A tyrosine sat in one of the helices of this binding site, with neighbouring strands and a stretch of loop near the end of the chain making up much of the remaining surface. The target was a formylmethanofuran dehydrogenase subunit E domain-containing protein from unclassified Methanomassiliicoccales, possibly just one domain of it, and its partner was a 63-residue minibinder.

Target sequence: MTELPDDLRRLADFHGHLGPYVLLGYRMGLVARKYFPKRFYATLFTGTEPPISCLIDGVQFSSCCTLGKGNLAVKEGGRPMVRFYDGIRSLEMSPLETIQKRIDMVSSYEAGEKLSIELHQLSDLELLLVREGGKEGSDRIVKL

Starting binder: MRKRRLPQVVPVPDAKNDEEAKRKAREIVELAKRVLSAEGVDEKDIGAELRERNGNYFVYIYV

Predicted complex (target, then binder):
């Protein structure tokens, strides 16, 4: 039997199961943590109705933006979309359309868990649309 | 008339220095070219830039 990677097992323990939206939120928060050096805020446009609202738990788990810390807010919209912001720059994230189509075909918890494991193997480029907003900061350009 | 998408930002995983980041970034750019070409984007219209911020690296992909 293939065991879940340790991070996915911890995520599933936190959330109560492993599904594609909690997996997406987890991956989105990991990107944000690499991008923002200090405290930042998350706004979820999911509303509070499952399954899309499961994104919230994934974002809280990985980004350290939580309701309890006061740096996470949930808005209506029913969309698997998050905006992270630190006062200067923002990142908006959503799944790629092809990923959303695969999620839309899930019809059971078992299928959702299997898809989540598959999605976790994808690179960020293959999984997420990540768009920068706000003003460009001073980054160091590295010649390719 | 110019139609421009905001850049797609892709973190470079596990890069410890510029040389490692450049190598991994080139792989990311090649993947981006395949993905975008499958969507009908001409490879010559795809640009990329590697940036560093606080010890982390990011590929910016422009169309």

Every structure and every effect on binding described here was computed, not measured. Each trial made one or two substitutions in the best binder so far, called the reference.

In the starting model, the binder's first strand paired with the target's Val130, next to that tyrosine, Tyr35. Its second strand paired with the target's Arg140 and Val142, its third lay against Lys34 and Tyr35, and its helix reached Leu125 and Val142.

The first trial combined V9I and L31K. Put simply, the binder was predicted to stick about as tightly as before. In the first strand, Ile9 kept the backbone hydrogen bonding to the target's Val130 but packed against Glu132 instead of Tyr35. In the helix, Lys31 still lay on the target's Leu125 and Glu126 and added a salt bridge to the latter. That brought no net gain, and neither substitution was kept.

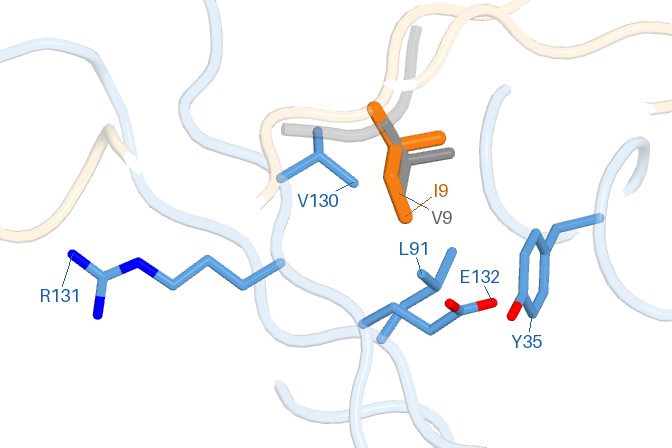
V9I, with the old side chain in gray, the new one in orange and target residues, including Tyr35, Val130 and Glu132, in blue. Each close-up shows one of several predicted models, with close polar atoms joined by dashes; some don't hold up in repeat predictions, and the text doesn't count them.

Here's what Q8N did: it left predicted affinity about unchanged. Gln8, in the first strand, had hydrogen-bonded to the target's backbone at Leu128 and Val130. The shorter asparagine reached only Val130 and still leaned on Leu129, suggesting that the lost bond mattered little. The glutamine stayed.

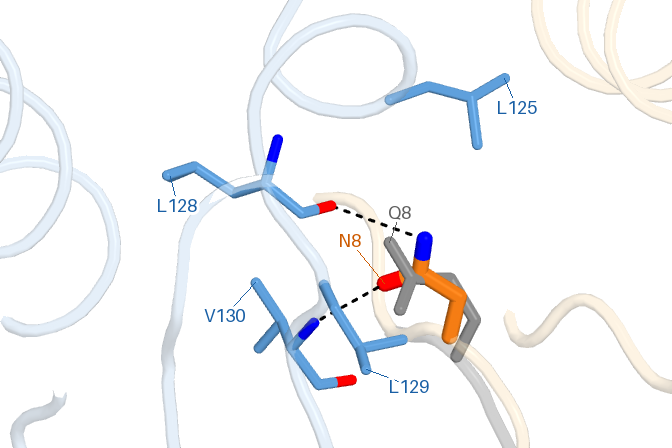
Q8N beside the target's Leu125, Leu128, Leu129 and Val130.

Next came R5S with L6V, and the modelled hold was neither tighter nor looser. Position 5 only grazed the target with either side chain. Val6 rested on the target's Leu125, where Leu6 had made a backbone hydrogen bond to Arg131. The binder's Pro7 picked up contacts while Gln8 let go of Val130, so this end of the strand seemed able to settle in more than one way. The reference stood.

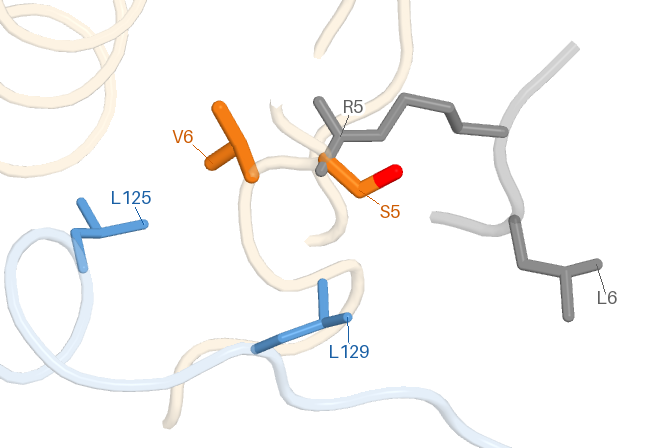
L6V and R5S near the target's Leu125 and Leu129, with the old binder laid onto the new pose.

V9S was predicted to make the binder stick far less tightly, and it was dropped. Val9 had packed against the target's Tyr35 while its backbone paired with Val130. With serine there was no reliable docked arrangement to inspect. A small polar side chain probably left this greasy spot poorly filled, and serine also favors strands less than valine does.

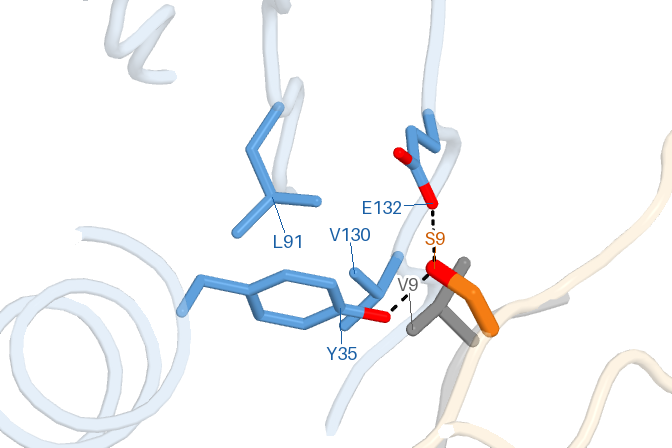
V9S with the target's Tyr35, Leu91, Val130 and Glu132.

Together, R51M and Y57H lowered predicted affinity. In the second strand, Met51 touched the target's Asp139 and Ile141 but could not make arginine's salt bridge to Asp139. In the third, His57 only brushed Val142, which the tyrosine had covered. The binder's Glu49 also came off Ile141. Any of these losses could have contributed, and both substitutions were discarded.

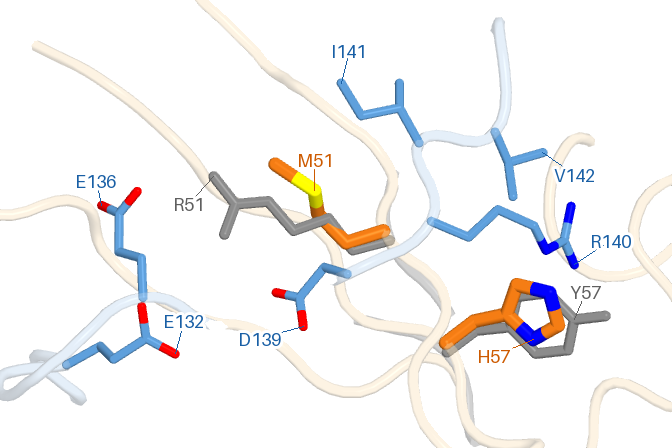
R51M and Y57H among target residues including Asp139, Arg140, Ile141 and Val142.

The next change was K22R, in the helix, and the computed hold was tighter. Lys22 had rested on the target's Val142. Arg22 instead hydrogen-bonded to the backbone of Lys143 and packed against Leu144. The charge was the same, so the gain probably came from arginine's longer reach and broad hydrogen-bonding tip. This became the reference.

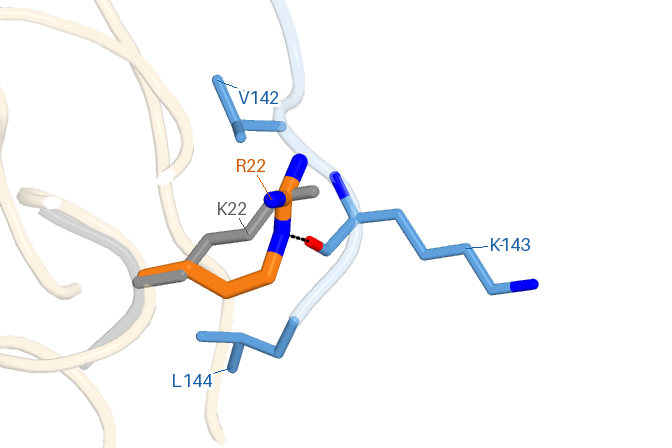
K22R next to the target's Val142, Lys143 and Leu144.

With A32V and E52D, the binder was expected to stick less tightly. Val32, in the helix, met the target's Leu125 as alanine had, and Asp52, in the second strand, kept both the backbone pairing and the salt bridge with Arg140. Elsewhere, the binder's Gln8 lost Val130, and its Arg51 left Glu136 and neared the like-charged Arg89. The contacts did not single out a cause, and the pair was set aside.

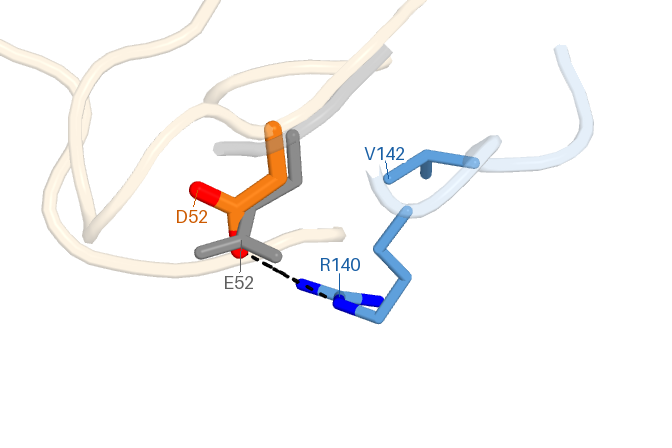
E52D with the target's Arg140 and Val142.

Pairing E52K with N56V reduced modelled affinity. Lys52 preserved the backbone pairing but put a positive charge beside the target's Arg140, where glutamate had formed a salt bridge. Val56, in the third strand, could not make asparagine's hydrogen bond to the backbone of the target's Lys34. Either was a plausible cost, and neither substitution was retained.

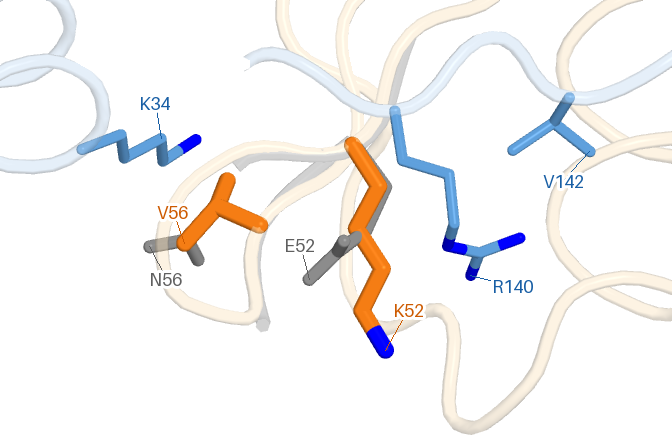
E52K and N56V with the target's Lys34, Arg140 and Val142.

Then came P11L, which tightened the predicted hold. Pro11, in the first strand, had packed on the target's Val31. Leucine reached both Val31 and Lys34, and the binder's Asn56 also settled against Lys34. The longer nonpolar side chain likely covered more of this helical surface, since much of a lysine is hydrocarbon. The reference now included Leu11.

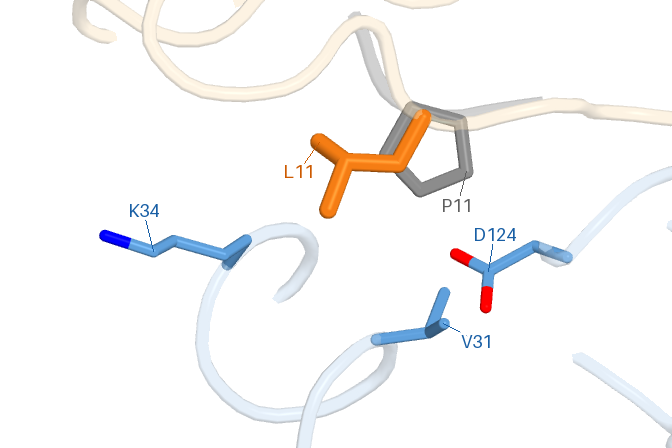
P11L near the target's Val31, Lys34 and Asp124.

L6F and P7N left the binder sticking about as before in the prediction. Leu6 had no consistent contact in this reference, whereas Phe6 lay on the target's Leu129. Asn7 hydrogen-bonded to the backbone of Glu132, where proline had only skimmed the target. New contacts at this edge apparently counted for little, and the pair was not adopted.

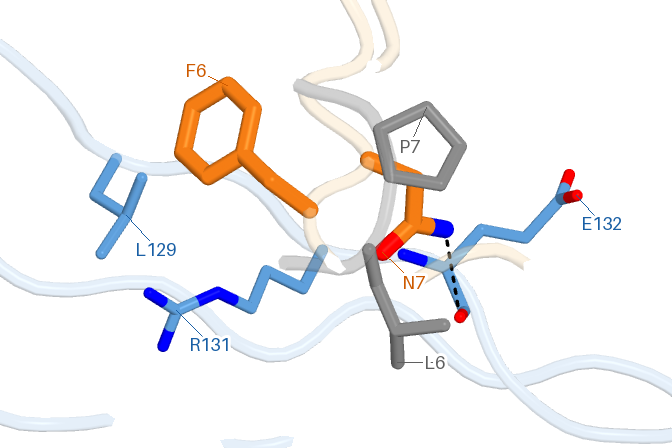
P7N and L6F beside the target's Leu129, Arg131 and Glu132.

Here's what R5A did to computed affinity: next to nothing. Arginine and alanine alike only grazed the target's Leu129 and Arg131, so there was little to lose. Arg5 remained.

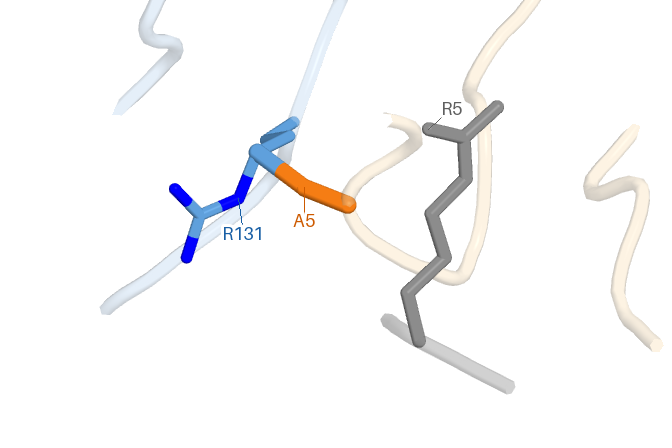
R5A near the target's Arg131, with the old binder laid onto the new pose.

For R53Q, in the second strand, the predicted hold was neither firmer nor weaker. Arg53 had packed on the target's Tyr35 and formed salt bridges with Glu132 and Asp139, but sat close to the positive Arg89. Glutamine gave up the bridges, hydrogen-bonded to Arg89 and touched Asp139. Lost attraction and relieved repulsion may have cancelled, and the reference was unchanged.

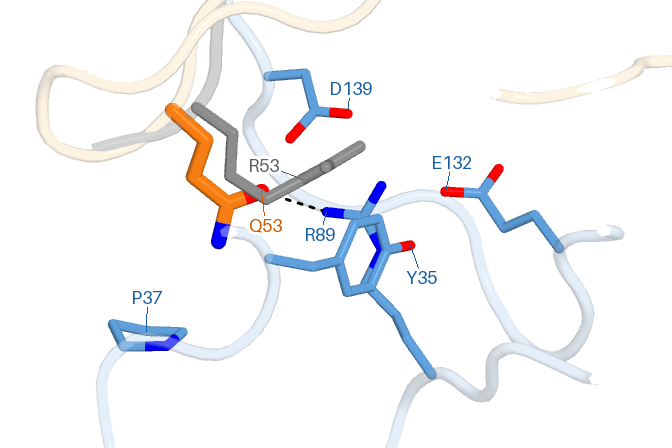
R53Q among the target's Tyr35, Pro37, Arg89, Glu132 and Asp139.

V9I returned, now with F58W, and the binder was predicted to stick more tightly. In this reference Val9 had offered only backbone pairing, while Ile9 also packed against the target's Tyr35, Leu91, Val130 and Glu132. In the third strand, Phe58 had touched Tyr35, and tryptophan spread across Val31 and Lys34 as well. Fuller packing around the tyrosine was the likely benefit, though the credit could not be divided. Both were carried forward.

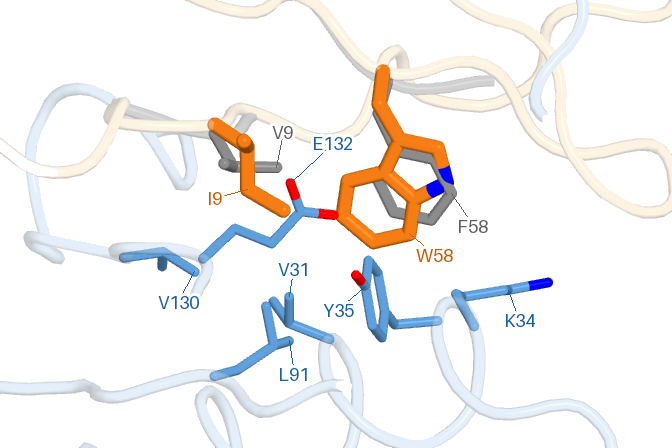
V9I and F58W with target residues including Val31, Lys34, Tyr35 and Val130.

W58L lowered the expected affinity. Leucine held on to the target's Tyr35 but lost Val31 and Lys34, and the binder's Asn56 no longer packed on Lys34 either. This suggested that a broad ring was needed to span the patch. Tryptophan stayed.

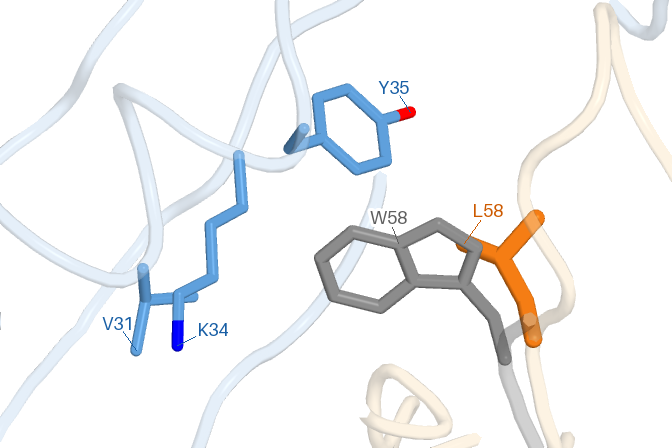
W58L against the target's Val31, Lys34 and Tyr35.

The following change was R5K, and the modelled hold stayed about the same. Arg5 had no lasting contact, and lysine came near the target's like-charged Arg131 without evident cost. As with serine and alanine, the position seemed indifferent, and the reference was kept.

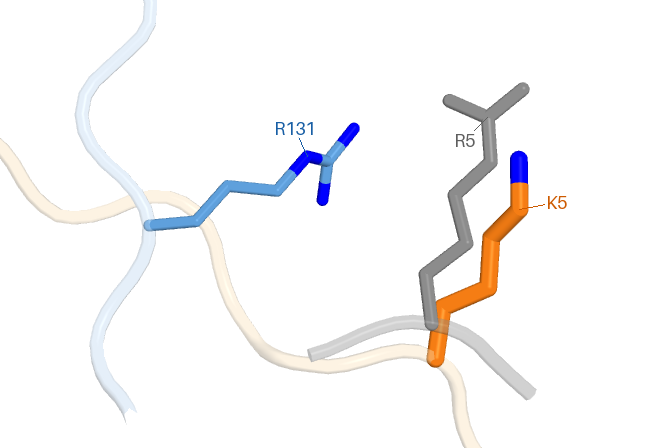
R5K beside the target's Arg131.

Put simply, P7I with V35M made the predicted binding tighter. Ile7 lost proline's backbone hydrogen bonding with the target's Glu132 and only skimmed the surface. In the binder's helix, Val35 had made no regular contact, but the longer Met35 reached the target's Leu125 and Glu126. That packing was a plausible source of the gain, although neither substitution was tested alone. Both joined the reference.

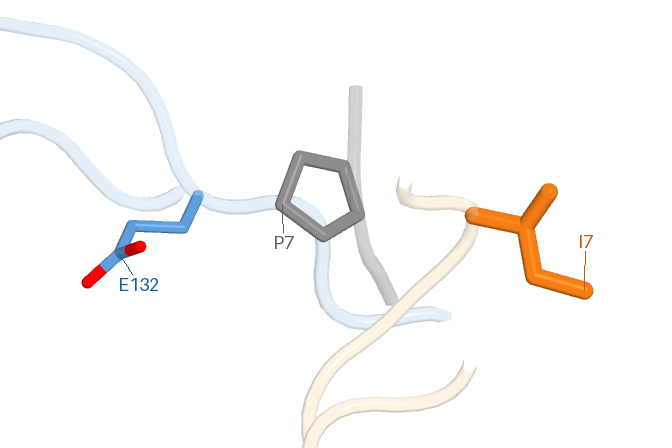
P7I near the target's Glu132.

Combining I9A and L50S weakened predicted affinity. Ala9 still paired with the backbone of the target's Val130 but lost isoleucine's packing on Tyr35, Val130 and Glu132. In the second strand, Ser50 kept its backbone pairing with Val142 and its contact with Leu144, but traded packing on Val142 for a hydrogen bond. Backbone pairing apparently could not make up for the missing nonpolar bulk, and neither substitution was kept.

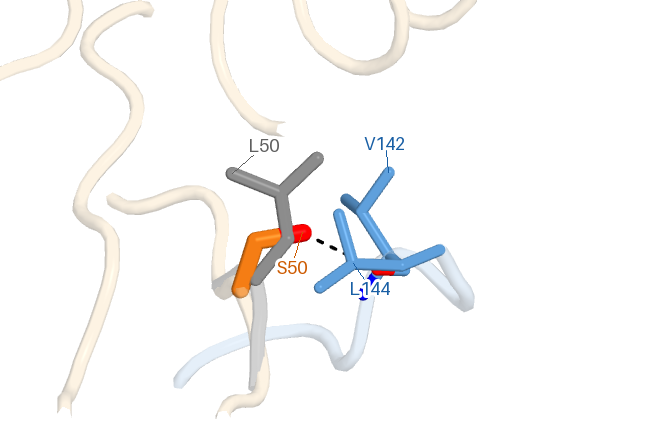
L50S with the target's Val142 and Leu144.

The best design overall carried P7I, V9I, P11L, K22R, V35M and F58W. It was predicted to bind far better than the starting binder, with a confidently modelled interface.

Final binder: MRKRRLIQIVLVPDAKNDEEARRKAREIVELAKRMLSAEGVDEKDIGAELRERNGNYWVYIYV

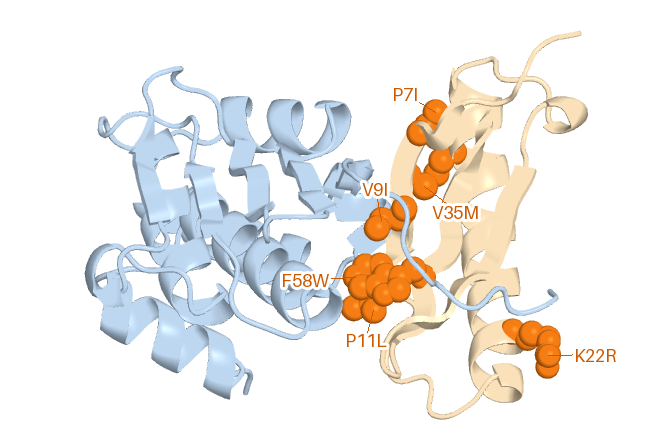
The final complex, with the target in pale blue, the binder in pale orange and side chains that differ from the start as orange spheres.

The predictions favored a binder that paired its backbone with the target in two places, through position 9 at Val130 and through positions 50 and 52 at Val142 and Arg140, and added nonpolar packing nearby. Around the target's Val31, Lys34 and Tyr35, that meant valine or isoleucine at binder position 9, leucine at 11 and a large aromatic ring at 58. Along the target's terminal loop, they favored arginine at 22. Trials with paired substitutions more tentatively supported Leu50, Arg51, Glu52, Asn56 and Tyr57 in the binder, along with a long nonpolar side chain at 35 to reach the target's Leu125.

Binder positions 5, 6, 8 and 53 tolerated the alternatives tried. The predictions argued most strongly against serine at 9, and also against shrinking 58 to leucine. With less certainty, they disfavored small side chains at 50 and a positive charge at 52 facing the target's Arg140.